# Fitting a nanobody to a FeoA domain protein

This site on a FeoA domain protein poses a mixed chemical problem. Its strands expose hydrophobic side chains beside a histidine and an arginine, while a glycine-rich loop offers mostly backbone. A binder must cover the greasy surface without stranding polar groups.

Target: MHKEAALSSLSEGGKGSIKSISADGPMRDRLRSLGLIEGCTVECLHKGPSGGIAAYLICGAVIAIRREDADKIIAEICDESQISP

Starting nanobody: QVQLVESGGGLVQPGGRLRLSCAASGFIRGISLWQWYRQSPGTERELVAAISVRDGSTDYGDSVKGRFTISRDNAKTTVYLEMNSLKPEDTATYYCSALTPRGVYWGRGTQVTVSS

The predicted pose of the binder on its target:
Amino acid sequence: MHKEAALSSLSEGGKGSIKSISADGPMRDRLRSLGLIEGCTVECLHKGPSGGIAAYLICGAVIAIRREDADKIIAEICDESQISP
Amino acid sequence: QVQLVESGGGLVQPGGRLRLSCAASGFIRGISLWQWYRQSPGTERELVAAISVRDGSTDYGDSVKGRFTISRDNAKTTVYLEMNSLKPEDTATYYCSALTPRGVYWGRGTQVTVSS
Repeated sequence: MHKEAALSSLSEGGKGSIKSISADGPMRDRLRSLGLIEGCTVECLHKGPSGGIAAYLICGAVIAIRREDADKIIAEICDESQISP
Repeated sequence: QVQLVESGGGLVQPGGRLRLSCAASGFIRGISLWQWYRQSPGTERELVAAISVRDGSTDYGDSVKGRFTISRDNAKTTVYLEMNSLKPEDTATYYCSALTPRGVYWGRGTQVTVSS
């Protein structure tokens, strides 16, 4: 069973896949041109000091995304991806 | 082998300013995120600021927000940290890092000392 949550909710090391983008048309197109397409795998690599920006591995590319934008991206998060280290 | 090199550290009085720079010694492709860390002897390393290469978005730790400004120059593959209103508590070795698909590059650090 998987949870749907904003991409911004992934902790460092958290994994999932892109489910949908709730941004408006121009923003959605911009995000898709960066490789943020439905079905792409995603992993949170590093978060900034307050979580206002984070870098993600998305289908093989590393992309830094503002929290405001990541809030608009819905990911399917696998509970197993949260197994403790 | 590419290294990051920090510069601009030194001794400054409380309330003073410094501007740190960090540049790559060669080609680094795919930098997505620059970060500045600092560490005082006997303490854990603290992440103080981050900036996105793509769009210039920034994030700051509470201890430095409003006093420090991170910026970058993509053409020069360089990140900066402008430090204002410096306090004795800001005394530390400052390190830059760059995140790429191949991993994280680190600098060797530059000393900042805030003292009368």

All structures and binding effects here are computed, not measured, and may be mistaken. Each candidate derives from the parent, the best design so far, and replaces it only if predicted to be better. Numbering is sequential, not by antibody convention, and residues are the nanobody's unless marked as the target's.

## The CDRs against the strands

Problem 1. Is Leu99Tyr a poorer binder than the starting design?

Solution. Yes, it is predicted to be poorer. In CDR3, Leu99 rests against target His46 and Val62. Tyrosine hydrogen-bonds to the histidine but leaves the valine, apparently a bad trade.

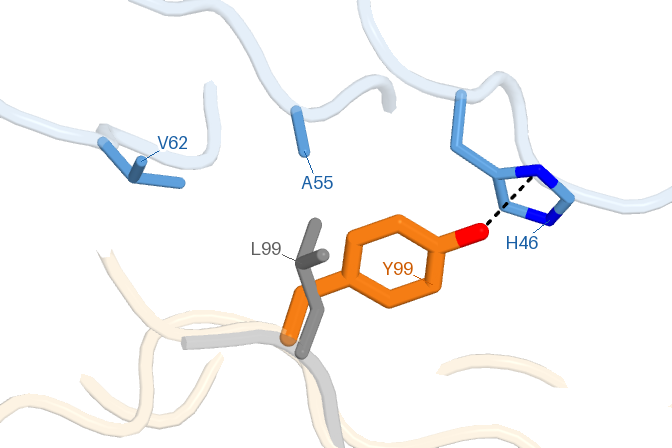
Leu99Tyr near target His46 and Val62, with the old side chain gray, the new orange and target residues blue. These views use one predicted model apiece and draw its polar contacts as dashes; some don't hold up in repeat predictions, and the text doesn't count them.

Problem 2. Do Ser57Ala and Pro101Lys give the target a stronger partner?

Solution. Yes, a stronger one is predicted, and both are kept. In CDR2, Ala57 retains serine's contact with target Arg66. In CDR3, Lys101 exchanges packing on target Val62 for a hydrogen bond to the backbone of target Gly60. Either mutation could be responsible.

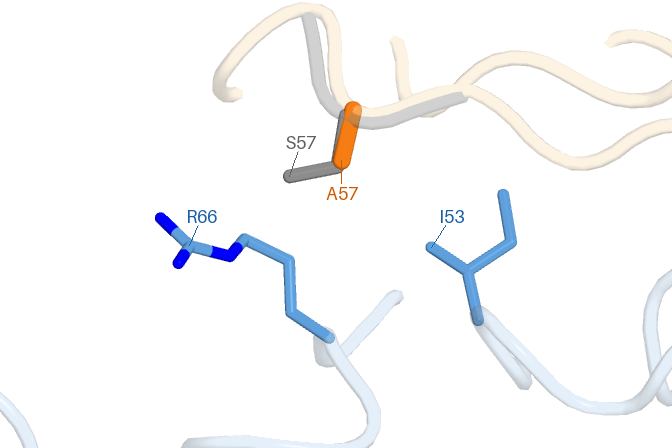
Ser57Ala near target Ile53 and Arg66.

Problem 3. Do Ser32Leu and Leu99Ile leave the target more firmly bound?

Solution. No, less firmly in the model. CDR1 position 32 still touches target Val62, but Ile99 loses target Leu45 and Val62, perhaps because it branches nearer the backbone. Arg54 also loses contacts.

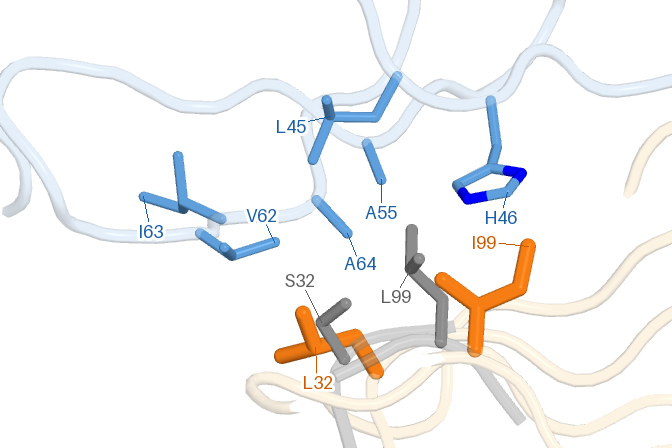
Leu99Ile and Ser32Leu near target Leu45, His46 and Val62.

## The glycine-rich loop and its neighbours

Problem 4. Would you expect Asp59Met with Val104Thr to loosen the hold?

Solution. Yes, the predicted hold loosens greatly. In CDR2, Asp59 hydrogen-bonds to the backbone of target Ser50, Gly51 and Gly52, which methionine cannot mimic. Val104 in CDR3 only grazes target His46, so suspicion falls on position 59, though no reliable complex emerges.

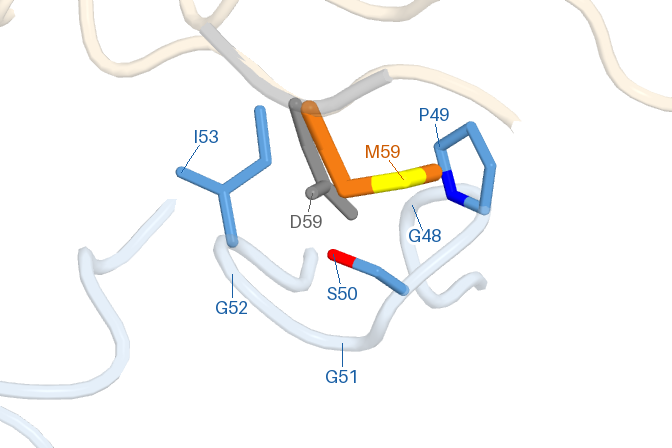
Asp59Met, laid onto the parent's pose, beside target Gly48 through Ile53.

Problem 5. Consider Ser52Leu. Does it raise, lower or preserve binding?

Solution. It sharply lowers predicted binding. In CDR2, Ser52 scarcely reaches target Ile53 and Ala64, while leucine packs against both and target Arg66. However, Ser32 and Ala50 lose their packing, and Arg54 its hydrogen bond, suggesting that the bulk displaces neighbours in this parent.

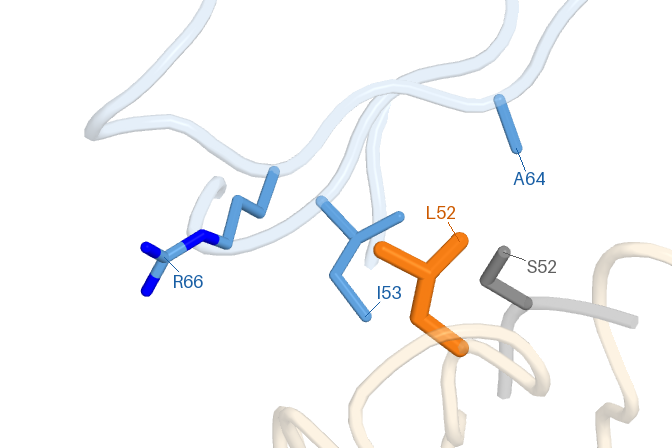
Ser52Leu near target Ile53, Ala64 and Arg66.

Problem 6. Is the candidate with Leu33Phe and Asp55Ser a poorer binder?

Solution. Yes, far poorer by prediction. In CDR1, Phe33 spreads beyond target Ile53 to target His46, Ala55 and Ala64. In CDR2, position 55 loses its faint touch on target Arg66, and Arg54 lets go of target Leu34 and Ala64. The ring may be too large, though it is not tested alone.

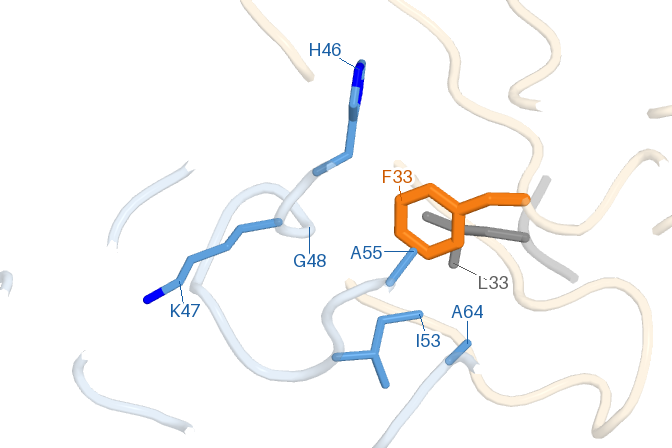
Leu33Phe near target His46, Ile53, Ala55 and Ala64.

Problem 7. Do Ser32Thr and Ser52Tyr make a stronger partner?

Solution. No, a much weaker one is predicted. The serines sit by target Val62 and Ile53 respectively. Tyrosine may overfill the space, but without a dependable structure this is conjecture.

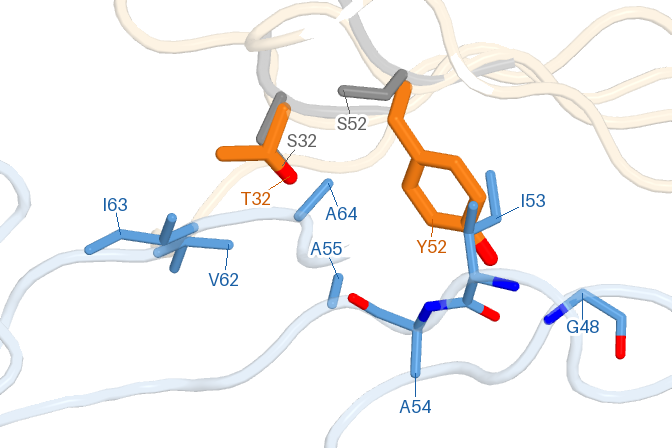
Ser52Tyr and Ser32Thr, laid onto the parent's pose, near target Ile53, Val62 and Ala64.

Problem 8. Is the target held more firmly with Arg54Ser and Leu99Tyr?

Solution. No, far less firmly in the model. Serine replaces a like-charge encounter with target Arg30 by a hydrogen bond, but forfeits arginine's packing on target Leu34 and its bond to the backbone of target Ala64. Tyr99 again loses target Val62. These losses seem to outweigh any electrostatic relief.

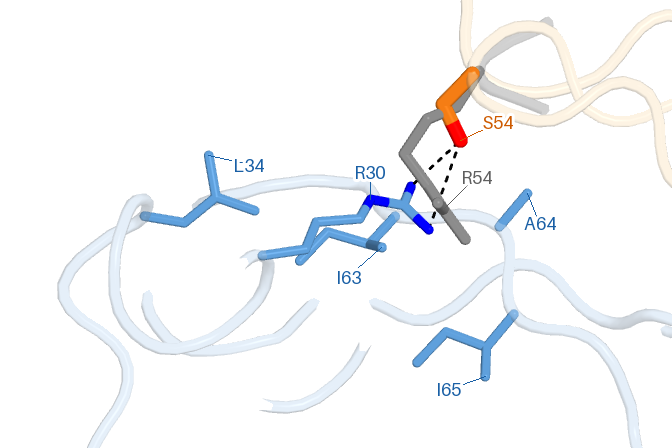
Arg54Ser near target Arg30, Leu34 and Ala64.

Problem 9. Would Ala50Glu with Ser52Val loosen the hold?

Solution. Yes, the computed hold loosens. In CDR2, Glu50 keeps target Ile53 and adds a hydrogen bond to target His46, while Val52 settles against target Ile53 and Ala64. Yet Ser32, Leu33 and framework Leu47 each surrender a contact, possibly cancelling the gains.

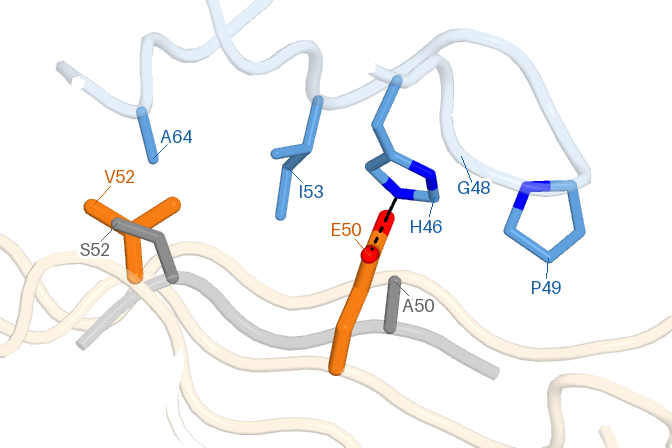
Ala50Glu and Ser52Val near target His46, Ile53 and Ala64.

Problem 10. Consider Ser32Phe with Asp59Gln. Does binding rise, fall or hold?

Solution. Predicted binding falls steeply, with no trustworthy pose. Glutamine is longer than aspartate and uncharged, so probably fits the target loop badly. Phenylalanine might also crowd target Val62.

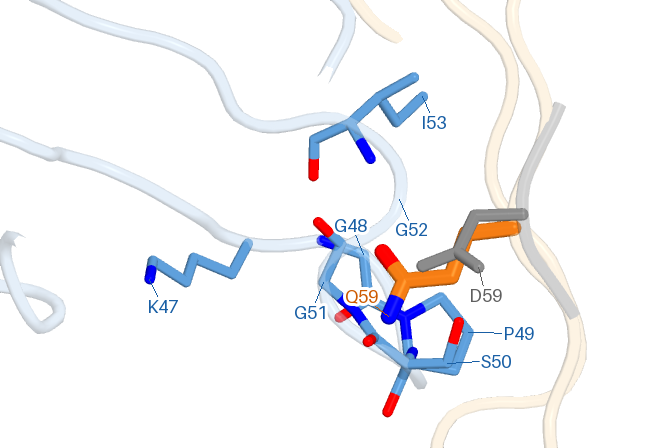
Asp59Gln, laid onto the parent's pose, beside target Lys47 through Ile53.

Problem 11. Is Asp59Tyr a poorer binder than the parent?

Solution. Yes, it is predicted to be far poorer, and cannot be placed reliably. This candidate isolates position 59. A compact carboxylate suits a loop presenting backbone NH groups, and an aromatic ring presumably cannot substitute.

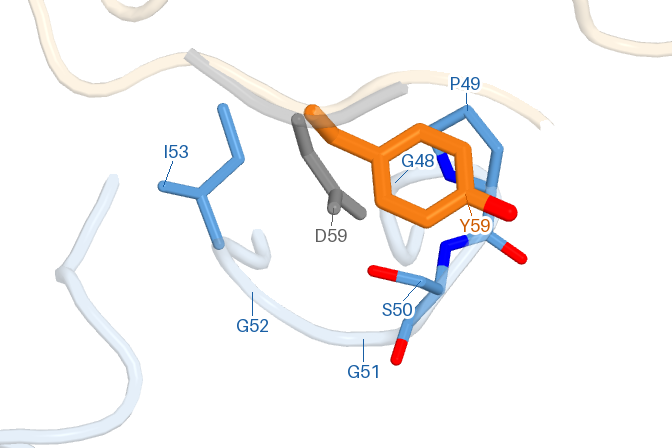
Asp59Tyr, laid onto the parent's pose, beside target Ser50, Gly51 and Gly52.

## The hydrophobic strand surface

Problem 12. Do Ser32Leu and Ser52Leu give the target a stronger partner?

Solution. Yes, stronger by prediction, and this becomes the parent. Leu32 stays on target Val62, while Leu52 extends serine's slight contact across target Ile53, Ala64, Ile65 and Arg66. Gln35 reaches target His46 and the Tyr60 backbone bonds to target Ser50, although Arg54 and Asp59 each lose a hydrogen bond.

Ser52Leu alone hurts this same parent, so its effect depends on position 32. The leucines may together seat the nanobody differently.

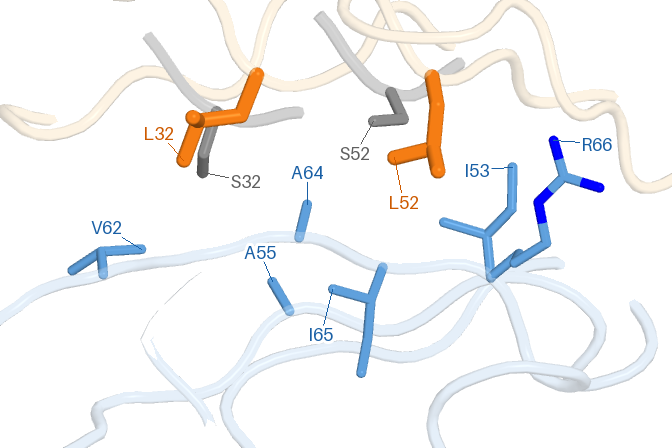
Ser52Leu and Ser32Leu near target Ile53, Val62, Ala64, Ile65 and Arg66.

Problem 13. Does Leu33Ile leave the target more firmly bound?

Solution. Yes, more firmly in the model, so it is kept. Leu33 now only brushes the surface, whereas isoleucine nestles against target Ile53 and Ala64, and Leu32 also reaches that alanine. With size unchanged, shape is the likely reason.

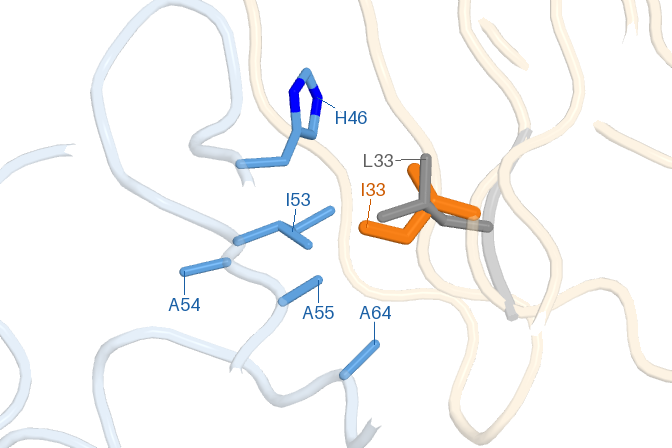
Leu33Ile near target Ile53 and Ala64.

## The target loop and the histidine beside it

Problem 14. Would you expect Thr58Phe with Asp59Ser to loosen the hold?

Solution. Yes, the predicted hold loosens greatly, leaving no convincing complex. Thr58 in CDR2 merely skims target Ile53, so the likelier cause is serine's inability to reproduce aspartate's bonds to the loop.

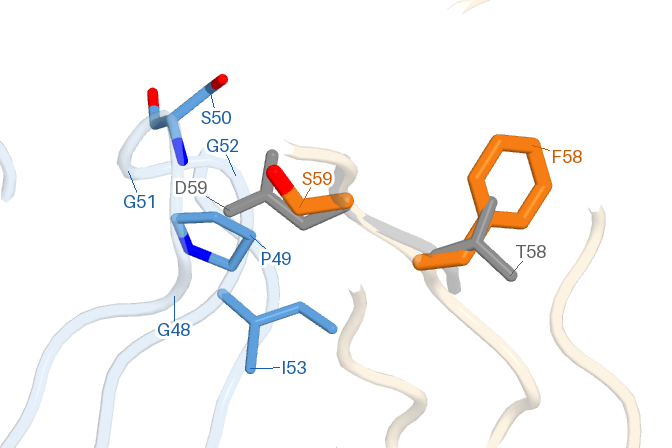
Asp59Ser and Thr58Phe, laid onto the parent's pose, beside target Gly48 through Ile53.

Problem 15. Consider Gly30Ser with Leu99His. Do they raise, lower or preserve binding?

Solution. They lower predicted binding severely. CDR1 position 30 makes no lasting contact either way. His99 keeps target His46 but loses leucine's contact with target Ala55, and Leu52, Arg54 and Tyr60 also shed contacts.

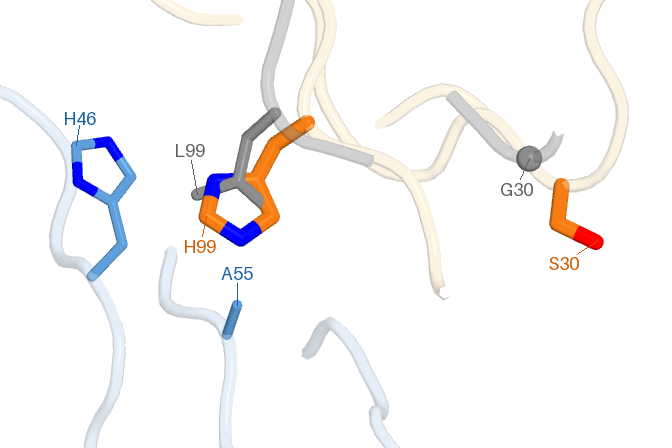
Leu99His and Gly30Ser, shown with target His46 and Ala55.

Problem 16. Is the candidate with Thr58Ala and Asp59Trp a poorer binder?

Solution. Yes, far poorer by prediction, and its placement is uncertain. Alanine trims a marginal side chain, while tryptophan replaces the loop-binding carboxylate with a bulky ring, probably the greater loss.

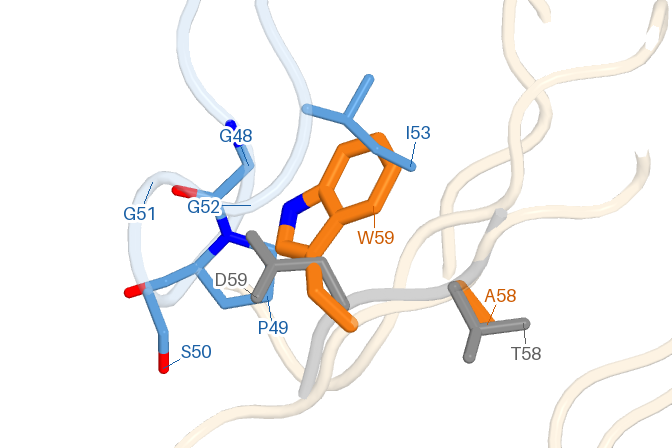
Asp59Trp and Thr58Ala, laid onto the parent's pose, beside target Gly48 through Ile53.

Problem 17. Does Leu99His alone make a stronger partner?

Solution. No, a much weaker one is predicted, even without Gly30Ser. Position 99 again loses target Ala55, and Leu32, Leu52 and Arg54 lose some packing. A flat, polar ring seems to suit this patch less than leucine does.

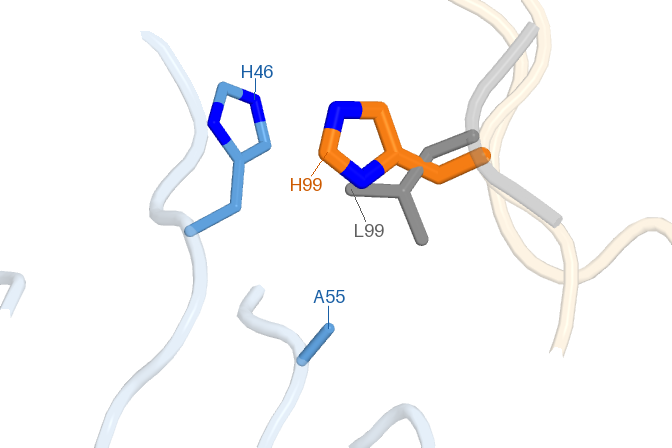
Leu99His near target His46 and Ala55.

## The whole interface

The best design is candidate 13, carrying Ser32Leu, Leu33Ile, Ser52Leu, Ser57Ala and Pro101Lys. It is predicted to bind far better than the start, through a confidently modelled interface.

Final nanobody: QVQLVESGGGLVQPGGRLRLSCAASGFIRGILIWQWYRQSPGTERELVAAILVRDGATDYGDSVKGRFTISRDNAKTTVYLEMNSLKPEDTATYYCSALTKRGVYWGRGTQVTVSS

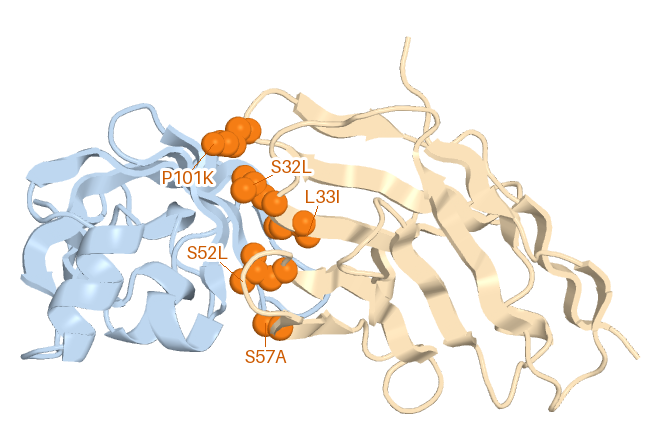
The final complex, with the target pale blue, the nanobody pale orange and mutated side chains as orange spheres.

The predictions favor aspartate at 59, bonded to the backbone of target Ser50 through Gly52. Over the strands they favor aliphatic side chains: leucines together at 32 and 52, isoleucine at 33 and leucine at 99. Ala57 and Lys101 are supported only as a pair. Polar contacts complete the final model, with Gln35 bonded to target His46, Arg54 again bonded to the backbone of target Ala64, and Asp55 in a salt bridge with target Arg66.

They disfavor replacing Asp59 or Leu99, and introducing Leu52 without Leu32. On weaker evidence from combined mutations, they also argue against shortening Arg54 or placing aromatic rings at 32, 33 or 52.